Mutations in a minibinder against a bacterial acylphosphatase

The target was a bacterial acylphosphatase, a small enzyme that hydrolyzes acyl phosphates, and the binder was an 87-residue miniprotein.

Target sequence: MIAARLLRISGIVQGVWYRASMAEAANRLGVRGWARNRADGTVEALAIGSAAQLDALIEWAQRGPPKARVTDVQVRSVEPPDPLPTDFSVAPDA

Starting binder sequence: QLLKAGVFVEVDRIGGEVIISVMSLNEKDAKEAAKKIKEKIEKEKNKEKVIKELEKISLKQMKKHPKEIFELLESPNQSEIVLTLPQ

A model of the two together, with the target as the first chain:
Amino acid sequence: MIAARLLRISGIVQGVWYRASMAEAANRLGVRGWARNRADGTVEALAIGSAAQLDALIEWAQRGPPKARVTDVQVRSVEPPDPLPTDFSVAPDA
Amino acid sequence: QLLKAGVFVEVDRIGGEVIISVMSLNEKDAKEAAKKIKEKIEKEKNKEKVIKELEKISLKQMKKHPKEIFELLESPNQSEIVLTLPQ
């Protein structure tokens, strides 16, 4: 069963390679989607996969890469896109 | 070219600033890339043109080489140089 979740990550999460690190973690976990910066300093991500895969990525998102200082990860369930992306990639800023 | 092999760039826009981060296992390569970027921005009438070029390079690197970037972040020997530009 495929689910989709929209994440908003707050803290020191830009300028610390968060998006690239999330893409590596997501692809390793088999999660599809994208991550992008927002002008307010947050990272936004769409994550698509099984509930177990998404829970694992969200757990990673709480920590992020070494220089990140994550203060909050908001999660919202959304409809999976059609068609599904084939991998997890970094997207242009919002 | 602005970046030789093994040099990675990240561009972040927050508030009225643009943050350009350059990372490599080779300190000289990171310093050289940062210097070239700074010089190109200083010479360019439309700074946004150079910044958008760097964003395209960064997105391509992150798509094609996420493992290499991850490995660099975990390496004790990487060098990172950060340029901060007003909008």

All structures and effects on binding described here came from computational prediction, and none was measured at the bench.

The site on the target comprised the loop from Q14 to W17 and the helix that follows it, from Y18 through N27. Around these lay N37 on a strand, the loop from P65 to K67, and a stretch near the C-terminus from S89 to P92. The binder faced this surface with three strands and its second and third helices. Each step made one mutation in the parent sequence, meaning the best design up to that point.

1. L59V, in the binder's second helix, was predicted to weaken binding to the target. The leucine had rested against target V90 and P92, whereas valine only grazed V90. Valine is also hydrophobic, but it is a carbon shorter and branches close to the backbone, so it probably lacked the reach to cover this nonpolar patch. The parent sequence kept L59.

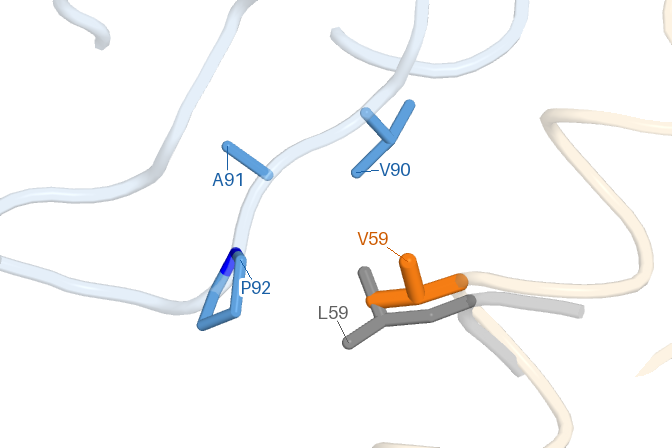
L59V is shown beside target V90, A91 and P92, with the old side chain in gray, the new one in orange and the target residues in blue. Here and below, any dashes link polar atoms that lie close in one sampled model; the text counts only contacts that most of the models share.

2. L73Q, in the third helix, appeared inconsequential for binding in the prediction. Glutamine lay against target W17 as the leucine had, and added a hydrogen bond to target S21. Nearby, binder F70 gained contact with target S21, and binder E74 with target P66. A polar group must shed water to form an interfacial hydrogen bond, which may explain why the additions brought no net benefit. The mutation was not carried forward.

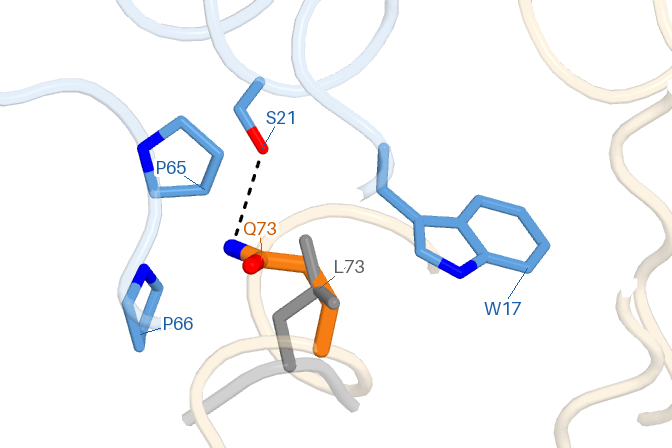
L73Q is shown with target W17, S21, P65 and P66.

3. L59E was computed to be strongly unfavorable for binding. Glutamate gave up the leucine's contacts with target V90 and P92 and found no lasting partner of its own. A new contact between binder E74 and target P66 did not make up for this. Valine had at least offered a nonpolar surface, while a carboxylate has little to gain from such side chains and probably preferred solvent. L59 stayed.

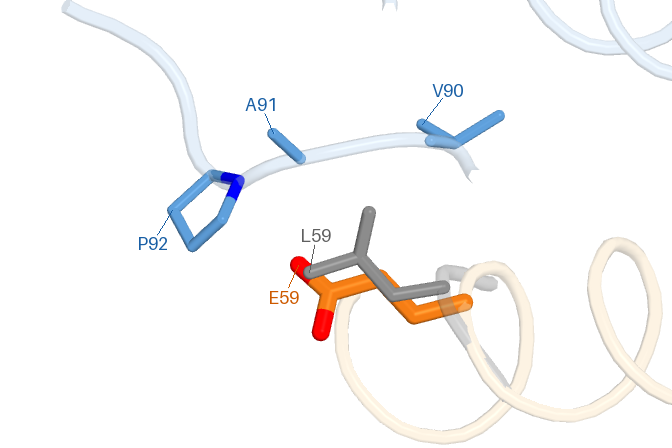
L59E is shown with target V90, A91 and P92.

4. With M23L made in the second strand, predicted recognition of the target improved. Both methionine and leucine sat against target W17, so the contacts alone did not explain the gain. Leucine has fewer rotatable bonds and might pay a smaller price for settling against the indole ring, though that was only a conjecture. M23L entered the parent sequence.

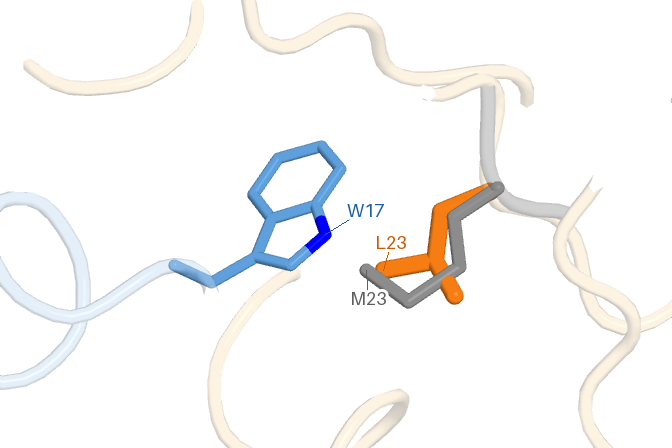
M23L is shown next to target W17.

5. E74F, in the binder's third helix, strengthened modelled binding. The glutamate had only brushed target P66, but phenylalanine made full contact with it. Aromatic rings stack well against proline rings, which offered a plausible reason for the improvement. Along the same helix, binder K67 gained contact with target E24, including a backbone hydrogen bond, and binder F70 met target S21. E74F was carried forward with M23L.

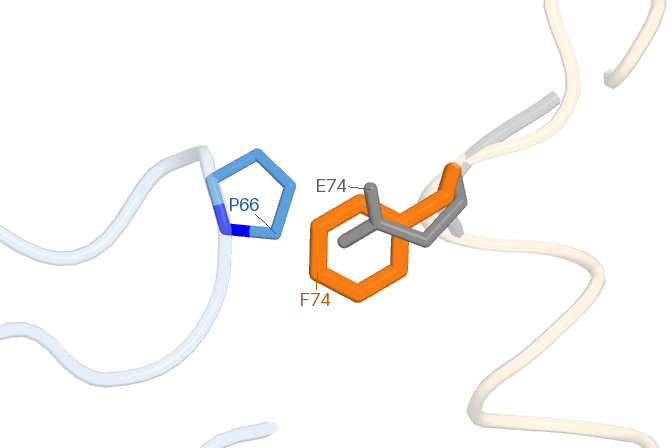
E74F is shown next to target P66.

6. V9D, in the first strand, appeared highly detrimental to predicted binding. Valine and aspartate each made only glancing contact with target W17, so the interface offered no direct explanation. Valine favors strands and aspartate does not, and this position lay between binder F8 and E10, both of which engaged target W17. The mutation may therefore have unsettled the strand that presented them. V9 was retained.

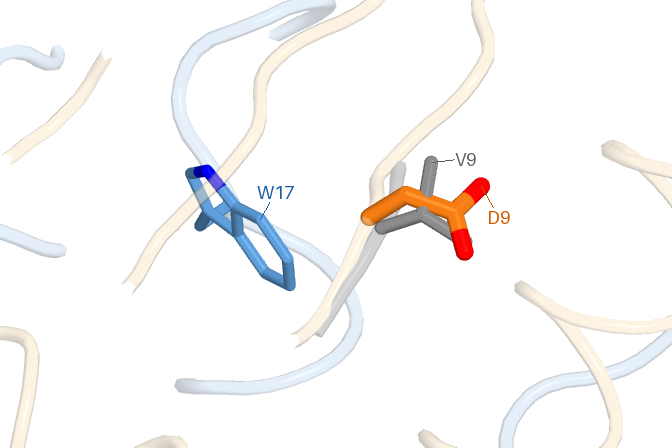
V9D is shown with target W17.

7. D12Y, farther along that strand, was predicted to be unfavorable for binding. The aspartate had formed a salt bridge with target R19 and hydrogen bonds to target N37 and the backbone of target G15. Tyrosine still lay against target Q14 and G15 but made none of those polar interactions. Binder I14 also lost contact with target Q14, binder S21 with target W17, and the backbone hydrogen bond between binder K67 and target E24 disappeared. A short carboxylate seemed to suit this cluster of donors better than a large neutral ring, and D12 stayed.

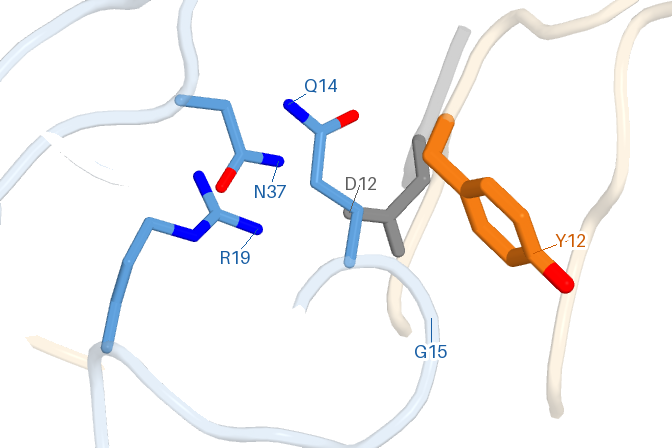
D12Y is shown with target Q14, G15, R19 and N37.

8. When L23M was made, predicted recognition of the target continued essentially unaltered. This reversed step 4, now with F74 present, and once again either side chain lay against target W17. The contacts did not reveal why undoing an earlier gain cost so little. Leucine's advantage may have depended on the surrounding sequence, or may have been less secure than it first looked. The parent sequence kept L23.

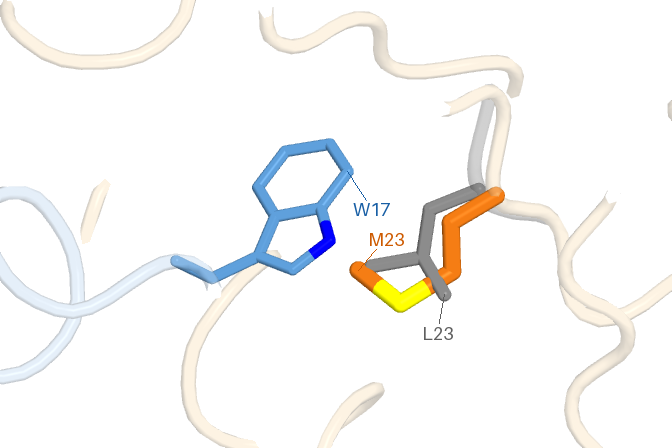
L23M is shown next to target W17.

9. F70A, in the binder's third helix, was predicted to strengthen binding. Phenylalanine had touched target S21, E24 and R28, while alanine reached only E24, and the backbone hydrogen bond between binder K67 and target E24 was lost as well. The design thus improved while giving up contacts. The ring's partners were all polar or charged, so it may have been crowding them or screening them from water with little in return. F70A joined M23L and E74F in the parent sequence.

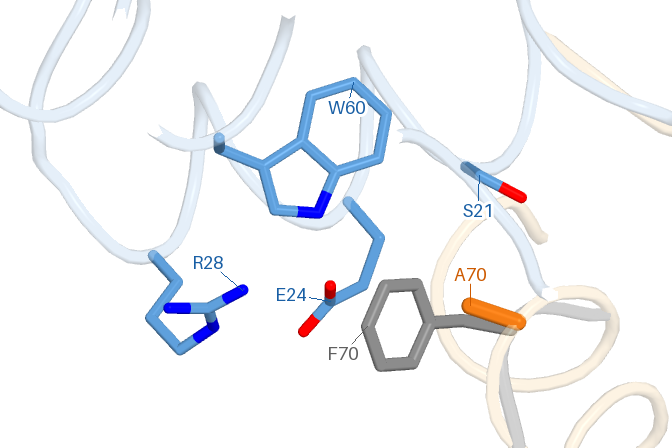
F70A is shown with target S21, E24, R28 and W60.

10. M62Y, in the second helix, appeared severely detrimental to binding in the model. Methionine had fitted against target R19, A20 and V90, spanning the target's helix and its C-terminal strand. Tyrosine merely skimmed A20. Binder V11 gained a backbone hydrogen bond to target R19, but binder E10, D12 and L59 lost contact with target G15, Q14 and A91, respectively. A rigid ring probably could not occupy the space that the flexible methionine had filled, and M62 was kept.

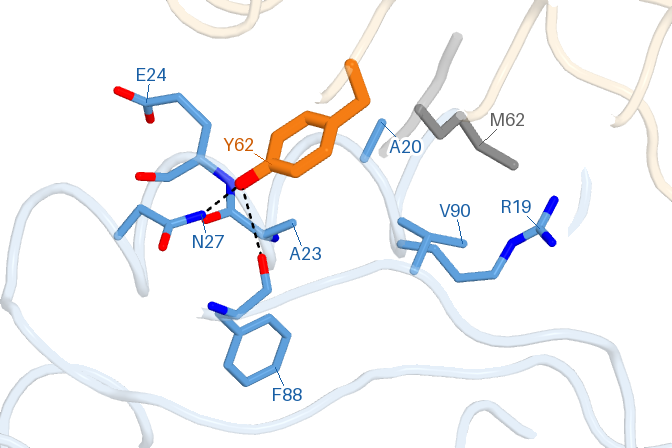
M62Y is shown among target residues including R19, A20 and V90.

11. E80A, in the third strand, was very unfavorable for computed binding. The glutamate had made a hydrogen bond to target W17 and a salt bridge with target K67, and alanine held no persistent contact at all. Binder M62 gained contact with target W17, while binder P66 and K67 parted from target A23 and E24, respectively. The carboxylate was probably valuable because it could accept a bond from the indole NH while pairing with a lysine on a separate loop. E80 remained.

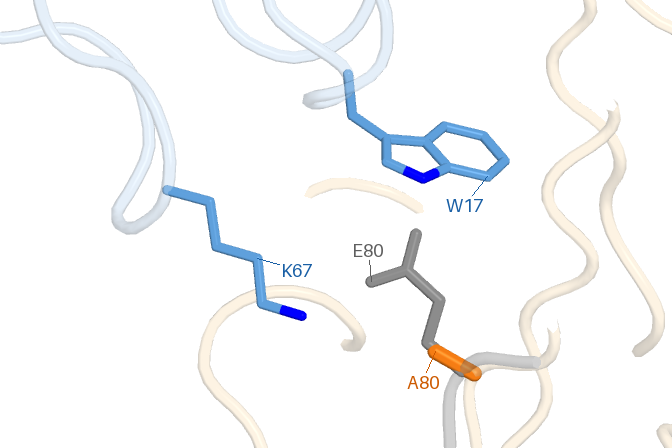
E80A is shown with target W17 and K67.

12. With I14Y in the first strand, recognition of the target was expected to stay about the same. Isoleucine had leaned on target Q14, whereas tyrosine reached target D40 and G41, and binder L73 picked up a contact with target P66. One set of contacts seemed to have been traded for another of similar worth, suggesting some latitude at this position. The parent sequence kept I14.

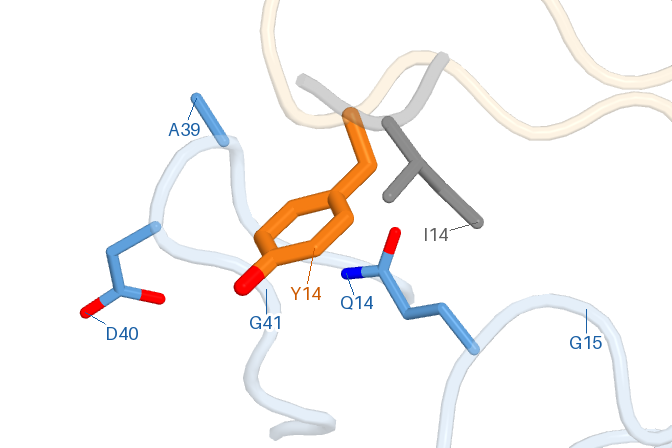
I14Y is shown with target Q14, G15, A39, D40 and G41.

13. V9W, in the binder's first strand, greatly weakened predicted binding. Despite its size, tryptophan had no more than the valine's marginal contact with target W17. Binder V11 gained the backbone hydrogen bond to target R19, but binder E10, P66 and K67 lost contact with target G15, A23 and E24, respectively. Both a charged and a bulky replacement had now fared badly without changing the direct contact, which suggested that valine served the binder's own fold. V9 stayed.

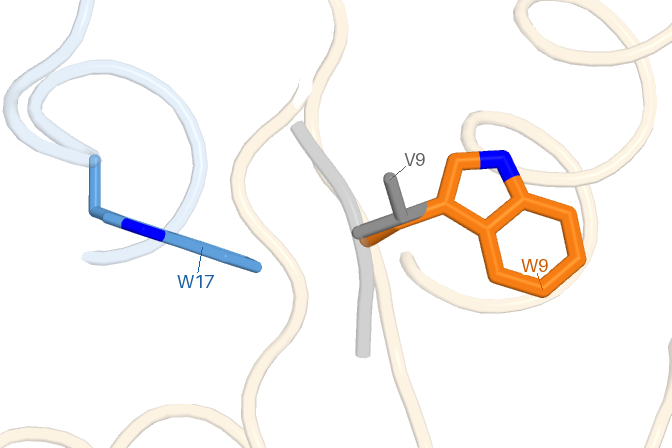
V9W is shown with target W17.

14. P66M, in the binder's third helix, appeared detrimental to modelled binding. Methionine kept the proline's contacts with target A23 and E24 and extended to N27. Elsewhere, binder V11 and S21 gained hydrogen bonds to target R19 and W17, respectively, and binder M62 also met W17. Against this, binder E10 lost target G15, binder L59 lost target A91, and binder K67 lost target E24. The longer side chain may have shifted how the binder sat, although such mixed changes gave no clear cause. The proline was retained.

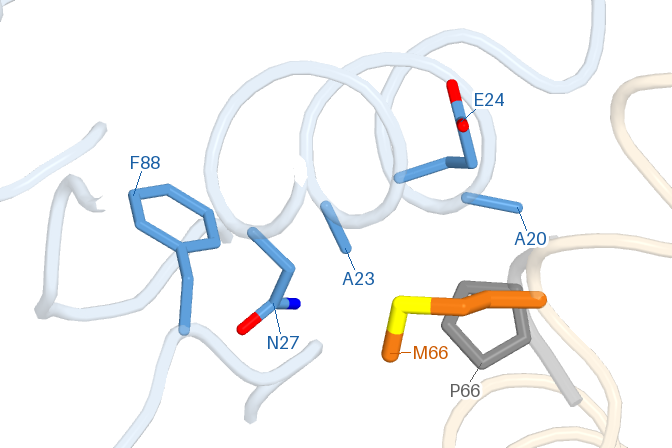
P66M is shown with target A20, A23, E24, N27 and F88.

15. E10M, in the first strand, was predicted to be strongly unfavorable for binding. The glutamate had formed hydrogen bonds to the backbone of target V16 and W17 and a salt bridge with target R19. Methionine lay along target G15, V16 and W17 but made none of these bonds. Backbone amides next to an arginine form a classic site for an anion, and covering them with a nonpolar side chain probably left them unsatisfied. E10 was kept.

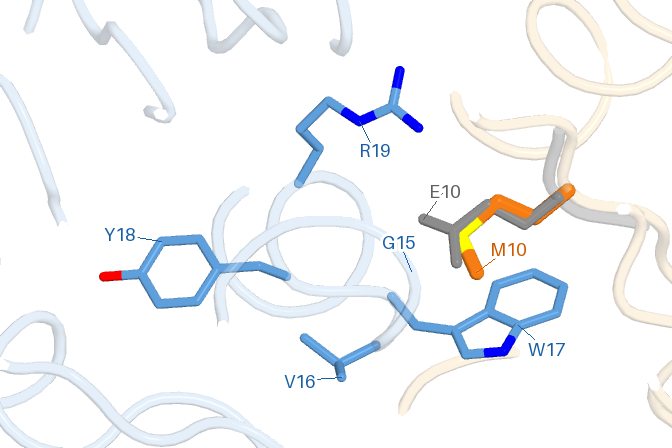
E10M is shown with target G15, V16, W17, Y18 and R19.

16. When L59E was made again, now in the parent sequence carrying M23L+F70A+E74F, predicted recognition deteriorated sharply. Leucine had covered target V90, A91 and P92, and glutamate again engaged nothing consistently. Binder V11 gained its backbone hydrogen bond to target R19, while binder E10, D12 and P66 lost contact with target G15, Q14 and A23, respectively. The gains elsewhere had apparently not relieved the need for a hydrophobic residue here, and L59 stayed.

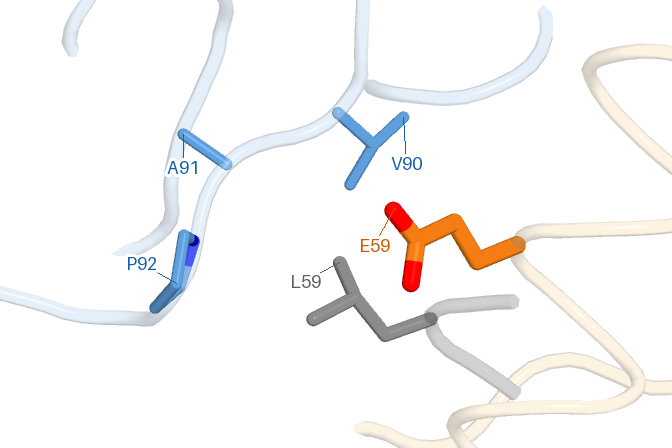
L59E is shown beside target V90, A91 and P92.

17. P66D, in the binder's third helix, left computed binding much as it was. Aspartate stayed against target E24, gave up A23 and formed a hydrogen bond to N27. Binder K63 gained a salt bridge with target D87, binder V11 a backbone hydrogen bond to target R19, and binder M62 a contact with target W17. Meanwhile, binder L59, K67 and I69 lost target A91, E24 and A20, respectively. The changes seemed to cancel, and the comparison with methionine suggested that a compact side chain was easier to accommodate. The mutation was not adopted.

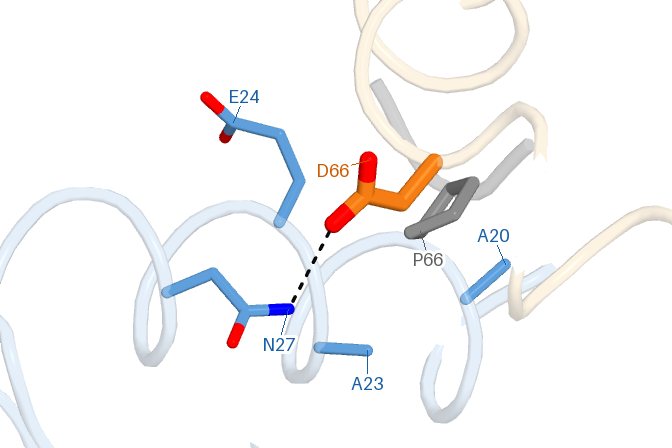
P66D is shown with target A20, A23, E24 and N27.

18. A70Q appeared detrimental to binding in the prediction. Glutamine kept the contact with target E24 and added a hydrogen bond to target S21. Binder V11 and M62 gained interactions with target R19 and W17, but binder E10, L59 and P66 lost those with target G15, A91 and A23, respectively. Alanine had now outperformed both an aromatic and a polar residue, so size looked a likelier explanation at this position than polarity alone. A70 was retained.

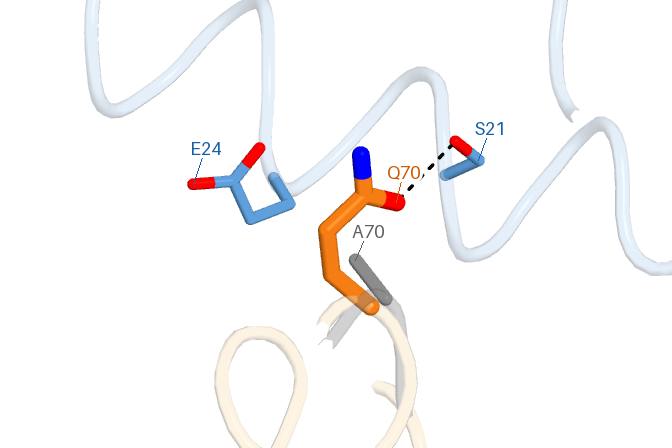
A70Q is shown with target S21 and E24.

The best design overall was M23L+F70A+E74F. It was predicted to bind far better than the starting design, and its interface was modelled with confidence.

Final binder sequence: QLLKAGVFVEVDRIGGEVIISVLSLNEKDAKEAAKKIKEKIEKEKNKEKVIKELEKISLKQMKKHPKEIAELLFSPNQSEIVLTLPQ

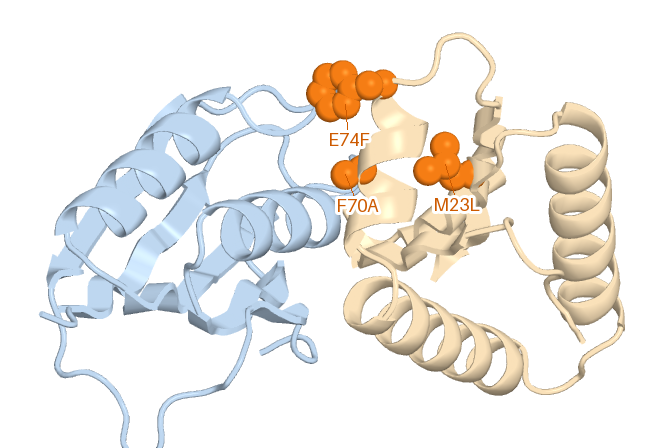
The whole final complex is shown with the target in pale blue, the binder in pale orange and the side chains changed by M23L+F70A+E74F as orange spheres.

Taken together, the predictions favored a binder with carboxylates at positions 10, 12 and 80. E10 and D12 engaged the backbone of the target's Q14 to W17 loop along with target R19, and E80 linked target W17 and K67. Every uncharged replacement tried at these positions lowered predicted binding. Binder F8, S21, L23, I69 and L73 surrounded target W17 in a largely hydrophobic setting, with leucine at least as good as methionine at position 23 and glutamine tolerated at 73. Toward the target's C-terminus, the models preferred the nonpolar reach of leucine at binder position 59 and a flexible methionine at 62. On the binder's third helix, they favored a small residue at 70, a compact one at 66, and an aromatic ring at 74 facing target P66.

The predictions argued against shortening or charging binder position 59, placing a bulky ring at 62, using long side chains at 66 or 70, and putting charge or bulk in place of V9, even though that valine hardly met the target. An added hydrogen bond was not enough to improve predicted binding at positions 66, 70 or 73. The favored design kept its acidic anchors and hydrophobic contacts, with little bulk facing target E24.